The target is a SnoaL-like domain-containing protein from Flavobacteriales.

Target sequence: MNLPVIILELLKAQADFDSKAYSECFSDTALVYDENEIHKGPDEIMKWNEKTNKMYQTQLEVLEFATSNTTNILTTKGTGTFEGSPIVLKYHFELKDGKINSLKITA

Starting nanobody, numbered sequentially along the chain: QVQLVESGGGLVQPGGRLRLSCAASGFTFSRRVMQWYRQSPGTERELVAAINAAGSATDYGDSVKGRFTISRDNAKTTVYLEMNSLKPEDTATYYCSAKSLFTRYWGRGTQVTVSS

In silico complex, binder last:
Amino acid sequence: MNLPVIILELLKAQADFDSKAYSECFSDTALVYDENEIHKGPDEIMKWNEKTNKMYQTQLEVLEFATSNTTNILTTKGTGTFEGSPIVLKYHFELKDGKINSLKITA
Amino acid sequence: QVQLVESGGGLVQPGGRLRLSCAASGFTFSRRVMQWYRQSPGTERELVAAINAAGSATDYGDSVKGRFTISRDNAKTTVYLEMNSLKPEDTATYYCSAKSLFTRYWGRGTQVTVSS
């Protein structure tokens, strides 16, 4: 399975719980949509990832990657300390200039 | 049925201390992040403290860091908030919350009043 380099970097950062590296995968104007909240830009995304790593310790196993005209969907098996683990998580990426410009995580 | 029942609120002098408790039932307590929020009239609820399912990691709002301590007892399905060095600005209704990735439960709240 061949993933865009930036998504491989994001997965490595998540596996290491490295929120600085995680945030560096995003463009300066990137948006992360999580639980009716929007995190804007690398600093907010880093703080969001730090908090969720502390709370859930989510590990991801890649199941599928699908690309279309406007969407890049990474399907994963998410394992963590949260109720309902393991769960299938879908990462909906918009990529721009080799960076992640938008991310929405759904079940 | 999910229940979160806060207790331990009350009136306290500035510099005082209180210990809040939240007794939980109706869900798998040991698998949820537990949180304390607070709200004063005319403001949005703000996060005070959070603790992961195992009790191994915590997070605090900037205004309470170093003064408040969250803890949990998974055997008693209870989360605690130890509040020290209380200030008038800590006056609020304090809410217990149980959170997973996509779901959140709320308690009914307990009042804390810090009055000179």
């Amino acid at each position: 399975m061949n993933l865009p380099v930036i998504i491989l970097e994001l997965l490595k950062a998540q596996a290491d719980f490295d929120s600085k590296a995680y945030s560096e995968c995003f463009s300066d104007t990137a948006l992360v949509y999580d639980e009716n909240e929007i995190h804007k830009g690398p600093d907010e995304i880093m703080k969001w990832n730090e908090k969720t790593n502390k709370m859930y310790q989510t590990q991801l196993e890649v199941l599928e990657f699908a690309t279309s005209n406007t969407t890049n969907i990474l399907t994963t098996k998410g394992t963590g300390t949260f109720e309902g683990s393991p769960i299938v998580l879908k990462y909906h990426f918009e990529l721009k200039d080799g960076k992640i410009n938008s991310l929405k995580i759904t079940a | 049925q999910v229940q979160l029942v806060e207790s331990g609120g009350g009136l306290v002098q500035p510099g005082g201390r209180l210990r809040l408790s939240c007794a939980a039932s109706g869900f798998t307590f040991s698998r949820r992040v537990m949180q304390w929020y607070r709200q004063s009239p005319g403001t949005e609820r703000e996060l005070v403290a959070a603790i992961n399912a195992a009790g191994s990691a915590t997070d605090y709002g900037d205004s309470v860091k170093g003064r408040f301590t969250i803890s949990r007892d998974n055997a008693k399905t209870t989360v605690y908030l130890e509040m020290n060095s209380l200030k008038p600005e800590d006056t609020a209704t304090y809410y217990c919350s149980a959170k997973s990735l996509f779901t959140r439960y709320w308690g009914r709240g307990t009042q804390v009043t810090v009055s000179s």

Every structure here is computed, and every statement about binding is drawn from those predictions rather than from measurement.

The first variant carries T28->P in CDR1, and its predicted binding is weaker than that of the starting design. Proline rests against target E83, which threonine only grazed, but other contacts disappear: binder R31 and N52 lose their hydrogen bonds to the target backbone at F82 and K54, and binder A57 leaves target K54. The rigid ring may alter the loop enough to shift how the nanobody sits. The starting design remains the running best.

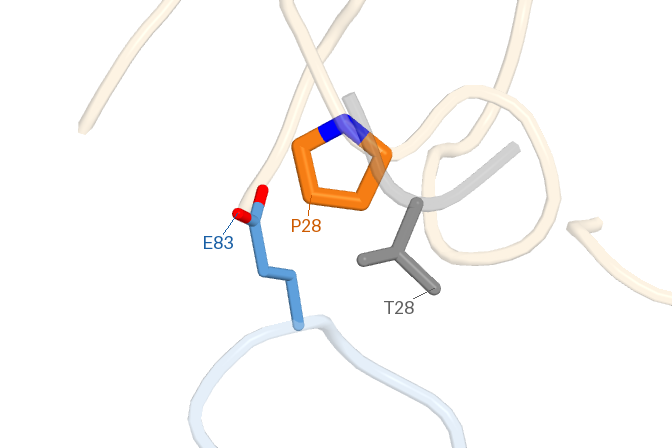
T28->P beside target E83, with the old side chain in gray, the new one in orange and target residues in blue. Dashes in these pictures mark polar contacts in a single prediction; a bond that most other predictions lack is treated as absent in the text.

The framework mutation L47->A is predicted to be advantageous. Leucine had no consistent contact with the target, and alanine only brushes target K51. The gains lie elsewhere: binder D59 forms a salt bridge with target K54, and binder K99 settles against target E35. Removing bulk may let the nanobody seat better against the helix bearing those target lysines. This variant becomes the running best.

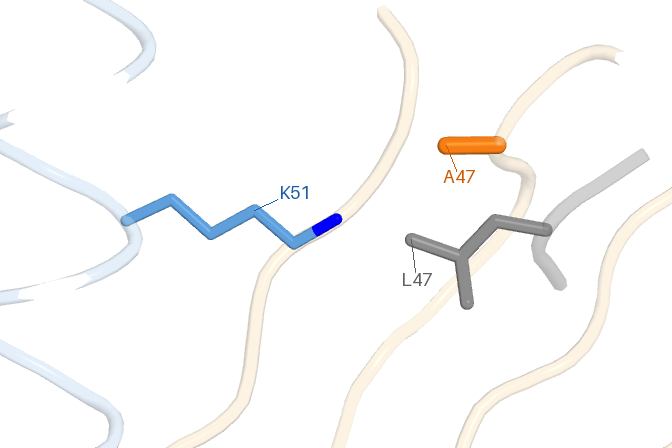
L47->A, shown with target K51.

In CDR3, S100->G is expected to reduce affinity. Serine made a hydrogen bond to the backbone of target E83, whereas glycine has only glancing contact with target E35 and Y56. Losing that polar anchor is the likely cost, perhaps along with extra flexibility in the loop. The mutation is dropped.

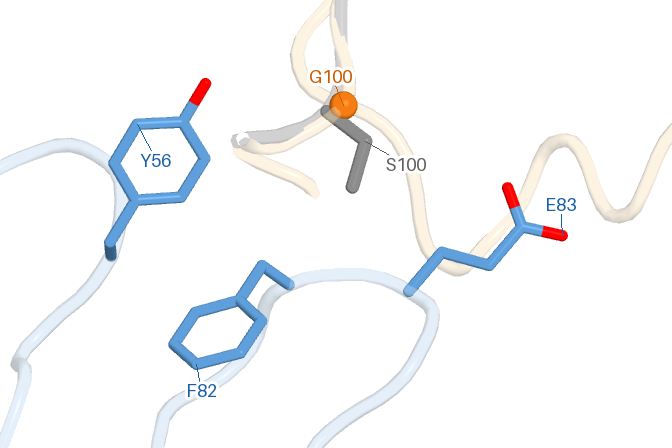
S100->G with target Y56, F82 and E83.

With L101->Q in CDR3, predicted binding is far weaker. Leucine lay against target Y56, F82 and L89, a patch of aromatic and aliphatic side chains. The glutamine variant cannot be placed on the target with confidence, so its contacts are unknown. A polar amide is plausibly a poor match for so greasy a surface, and L101 stays.

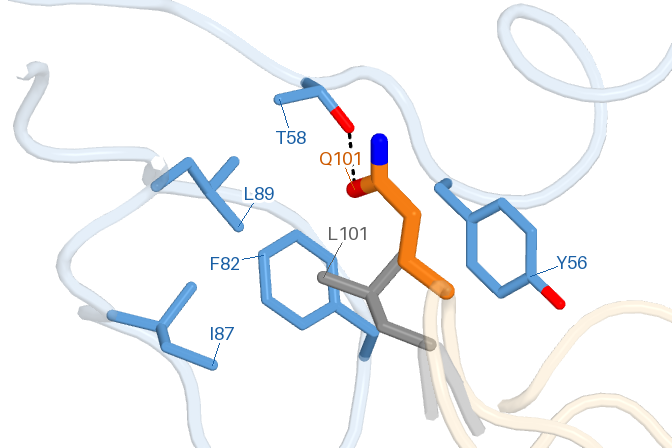
L101->Q among target Y56, F82, I87 and L89.

F102->L, also in CDR3, makes the nanobody less likely to bind, by the model. The phenyl ring spanned target I87, L89, T106 and A107, and leucine reaches only A107. Hydrophobic character alone seems insufficient here, where a broad ring can cover residues from separate strands. The running best keeps F102.

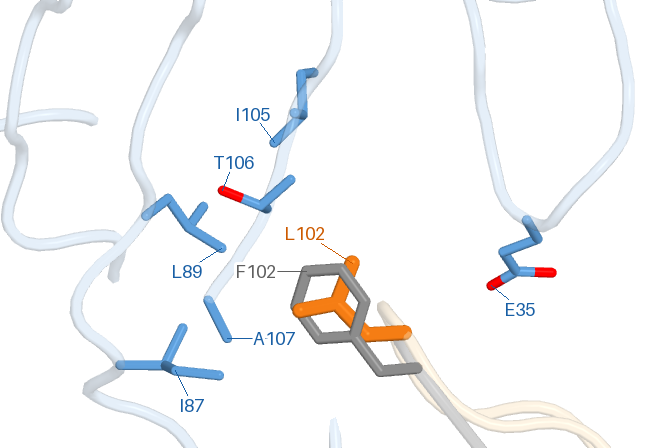
F102->L with target I87, L89, I105, T106 and A107.

The CDR1 mutation R31->N is predicted to be severely damaging. Arginine leaned on target E83, and with asparagine the model finds no reliable arrangement of the complex. A long, positively charged side chain may suit the surroundings of this acidic residue, although the running best shows no salt bridge between the two. R31 is retained.

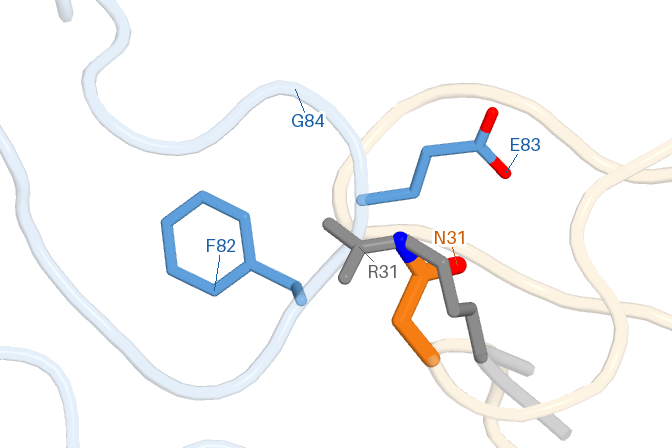
R31->N next to target F82, E83 and G84.

S100->N in CDR3 is expected to enhance affinity. Asparagine keeps the hydrogen bond to the backbone of target E83 and also packs against that residue. Elsewhere, the backbones of binder T58 and L101 gain hydrogen bonds to target K54 and Y56, respectively, and binder K99 gains a salt bridge with target D34. Packing is lost between K99 and target E35, and between binder F102 and target I87. The larger polar side chain appears to fit the target loop more closely, and it joins A47 in the running best.

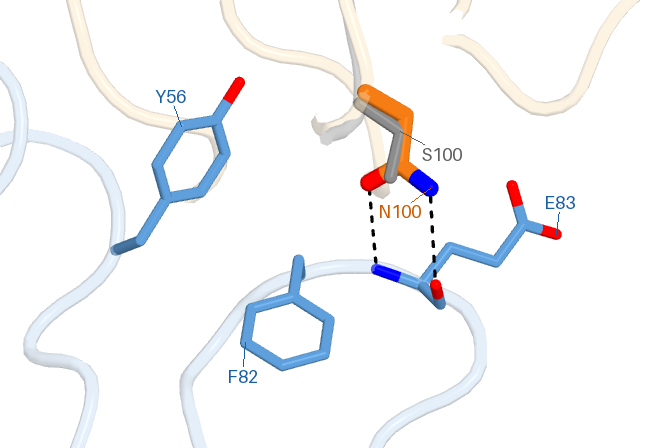
S100->N, shown with target Y56, F82 and E83.

Predicted binding is much weaker with A50->I in CDR2. Both side chains touch target M55, but the surrounding interface suffers: binder Y37 loses a hydrogen bond to target E37, and binder A57 and D59 no longer pack against target K54 and K51. The branched side chain probably needs more room than M55 leaves and wedges the nanobody away from the helix. Alanine stays.

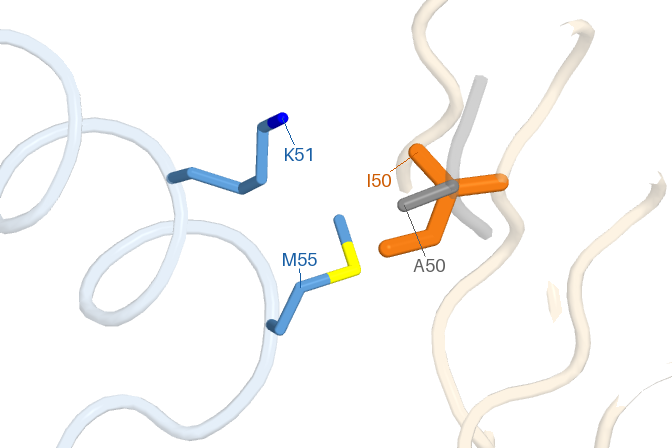
A50->I with target K51 and M55.

K99->R in CDR3 is predicted to be tolerated, with about the same binding as the running best. Arginine preserves the salt bridge to target D34, which suggests that either positive side chain can serve. Binder R32 loses its salt bridge with target E83, at no evident net cost. With nothing gained, K99 is kept.

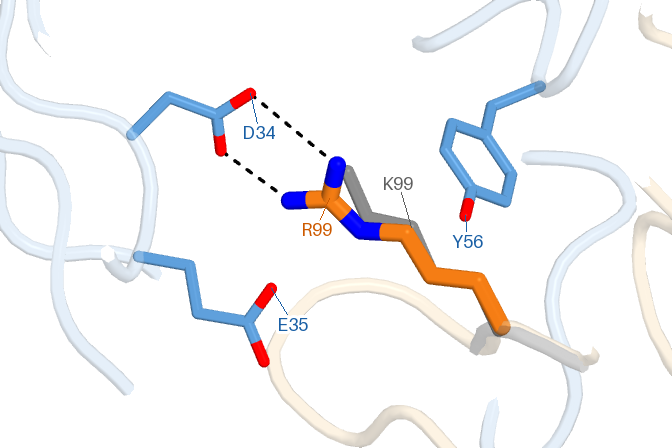
K99->R near target D34, E35 and Y56.

By the model, the CDR3 variant L101->F is less likely to bind. Leucine nestled against target Y56, F82 and I87 while its backbone hydrogen-bonded to Y56; phenylalanine retains only the contact with F82. The salt bridge from binder K99 to target D34 also goes, as does the contact of binder F102 with target I105. The ring may be too large or too flat for this site, and it is not carried forward.

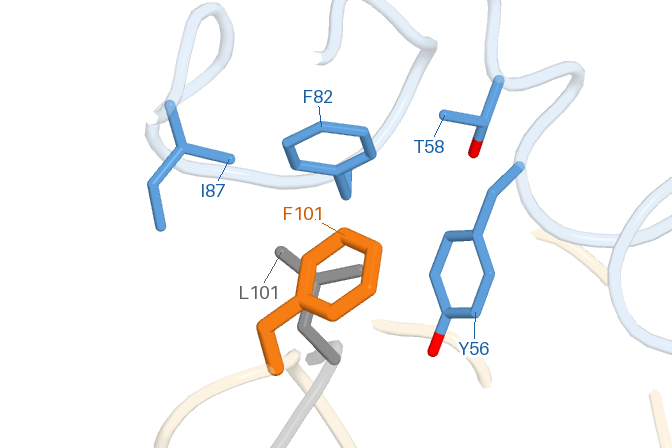
L101->F with target Y56, F82 and I87.

With R32->W in CDR1, predicted binding is stronger. Arginine formed a salt bridge with target E83. Tryptophan replaces it with a hydrogen bond and packing against the same residue, and binder T28 gains its own hydrogen bond to E83. An indole offers both an NH donor and a broad surface, which may be worth more here than a charge pair. The running best now carries A47, N100 and W32.

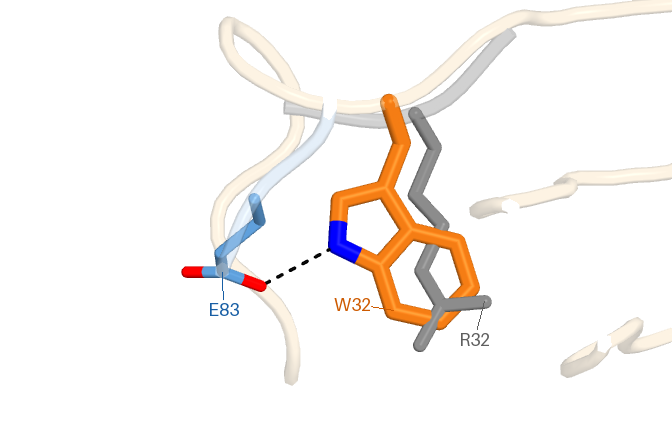
R32->W beside target E83.

The CDR3 reversion N100->S is predicted to be damaging. Asparagine lay against target E83 and hydrogen-bonded to its backbone, while serine now merely skims target Y56, F82 and E83. Binder L101 picks up target L89 but loses its backbone hydrogen bond to Y56, and the links from binder T28 to target E83 and from binder K99 to target D34 vanish. Asparagine thus seems to support the neighboring contacts with W32 present too, and it stays.

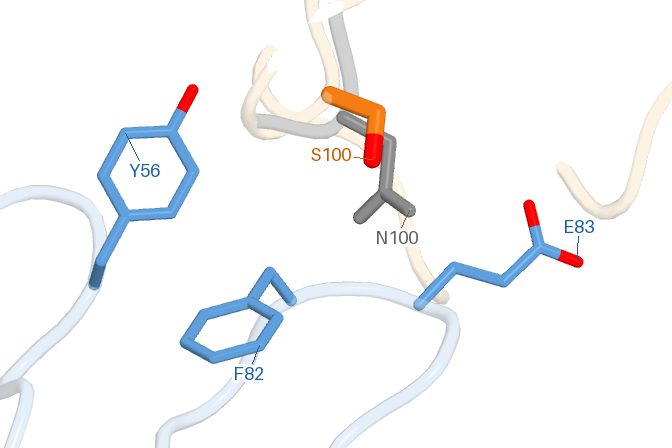
N100->S with target Y56, F82 and E83.

L101->T in CDR3 is expected to reduce affinity sharply. Where leucine engaged target Y56, F82 and I87, threonine yields no trustworthy model of the complex. It is shorter and more polar, and taken with the glutamine result this suggests that the patch needs a sizeable nonpolar side chain. The running best is unchanged.

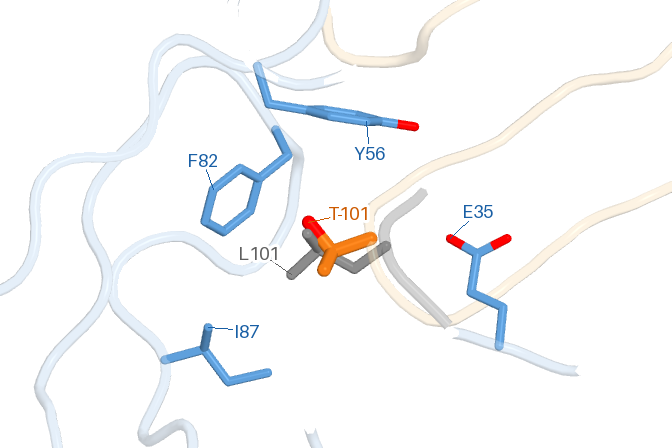
L101->T among target E35, Y56, F82 and I87.

Predicted binding weakens with F102->N in CDR3. In the running best, the ring covers target L89, I105, T106 and A107; asparagine abandons these and lies against target E35. Binder L101 also loses target I87, and binder K99 loses its bridge to target D34. As with leucine at this position, poorer coverage of the largely nonpolar surface is the probable cause, and F102 remains.

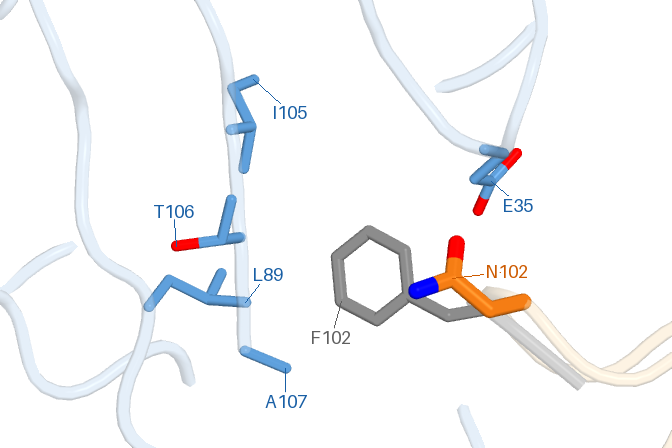
F102->N with target E35, L89, I105, T106 and A107.

T28->V in CDR1 leaves predicted binding essentially unchanged. The hydrogen bond from threonine to target E83 gives way to simple packing by the similarly shaped valine. The hydroxyl therefore looks dispensable, which fits the idea that the earlier proline was a problem of backbone geometry. The running best keeps T28.

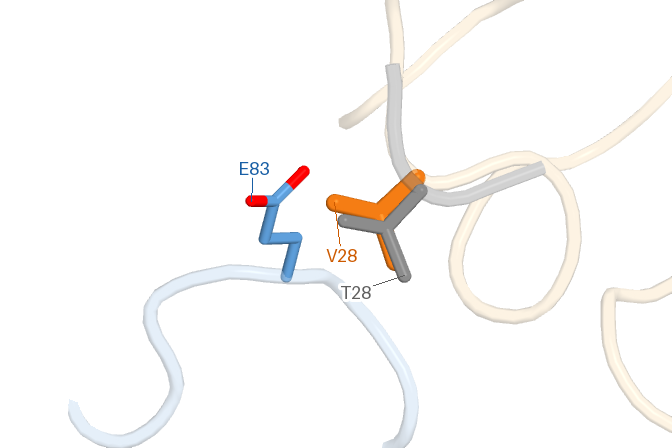
T28->V next to target E83.

The CDR1 variant R31->E is far less likely to bind, by the model. Arginine rested on target E83, and the glutamate variant has no dependable placement. Repulsion between the two acidic side chains may contribute, but neutral asparagine also fared very poorly, so the loss of arginine's reach or positive charge is the better shared explanation. The mutation is discarded.

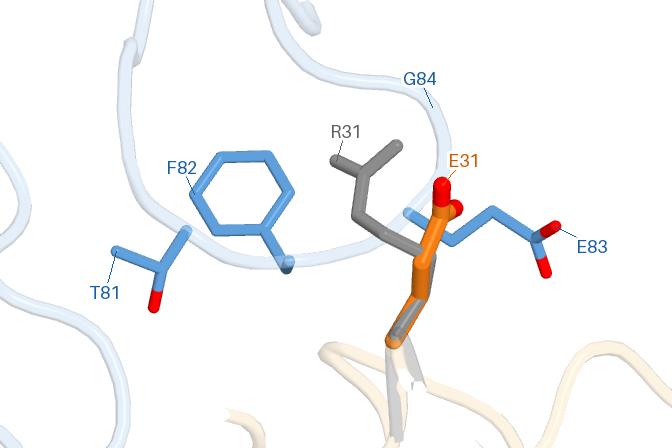
R31->E, laid onto the earlier design's pose, with target T81, F82, E83 and G84.

L101->I in CDR3 is predicted to be tolerated, with no clear gain or loss. Isoleucine keeps the backbone hydrogen bond to target Y56 and the contacts with target F82 and I87, though it no longer packs against Y56. The bridge from binder K99 to target D34 is lost as well, so that bridge alone probably does not explain the earlier setbacks in which it broke. An aliphatic side chain of leucine's size appears sufficient, and L101 stays.

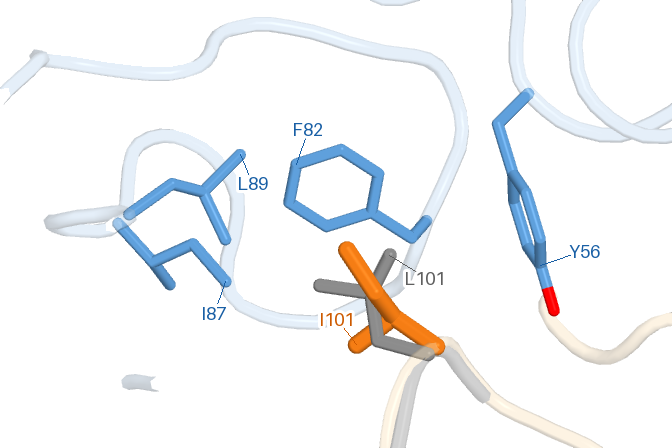
L101->I with target Y56, F82, I87 and L89.

The best design overall combines L47->A, S100->N and R32->W. Its predicted binding is much stronger than that of the starting nanobody, and its interface is modelled with confidence.

Final sequence: QVQLVESGGGLVQPGGRLRLSCAASGFTFSRWVMQWYRQSPGTEREAVAAINAAGSATDYGDSVKGRFTISRDNAKTTVYLEMNSLKPEDTATYYCSAKNLFTRYWGRGTQVTVSS

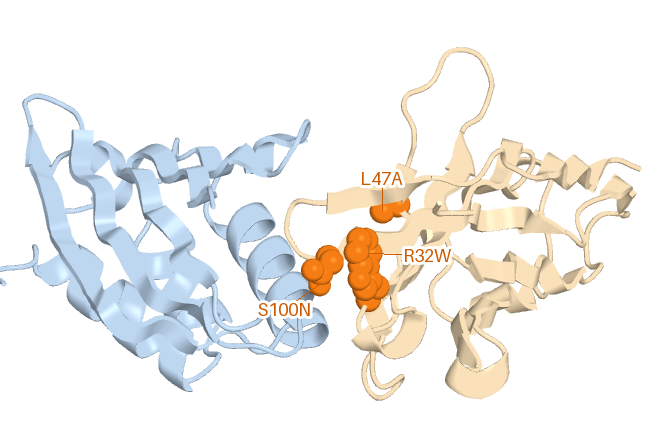
The final complex, with the target in pale blue, the binder in pale orange and the side chains that differ from the start as orange spheres.

The predictions favor a binder that surrounds target E83, with arginine at binder position 31, tryptophan at 32 and asparagine at 100. The latter two each combine a hydrogen bond with packing. Nearby, position 28 accepts threonine or valine. On the target's nonpolar surface, the model prefers leucine or isoleucine at binder position 101, against target F82 and I87, and phenylalanine at 102, across target L89 and I105 through A107. Either lysine or arginine at binder position 99 suits the acidic spot around target D34.

Along the target helix bearing K51, K54 and M55, the predictions favor small side chains, with alanine at binder positions 47 and 50, and binder D59 pairs with target K54 in the resulting model. The changes to avoid most, by the model, are added bulk at binder position 50, polar residues at 101, and asparagine or glutamate at 31. Proline at 28, glycine or serine at 100, phenylalanine at 101, and leucine or asparagine at 102 carry smaller but clear predicted costs.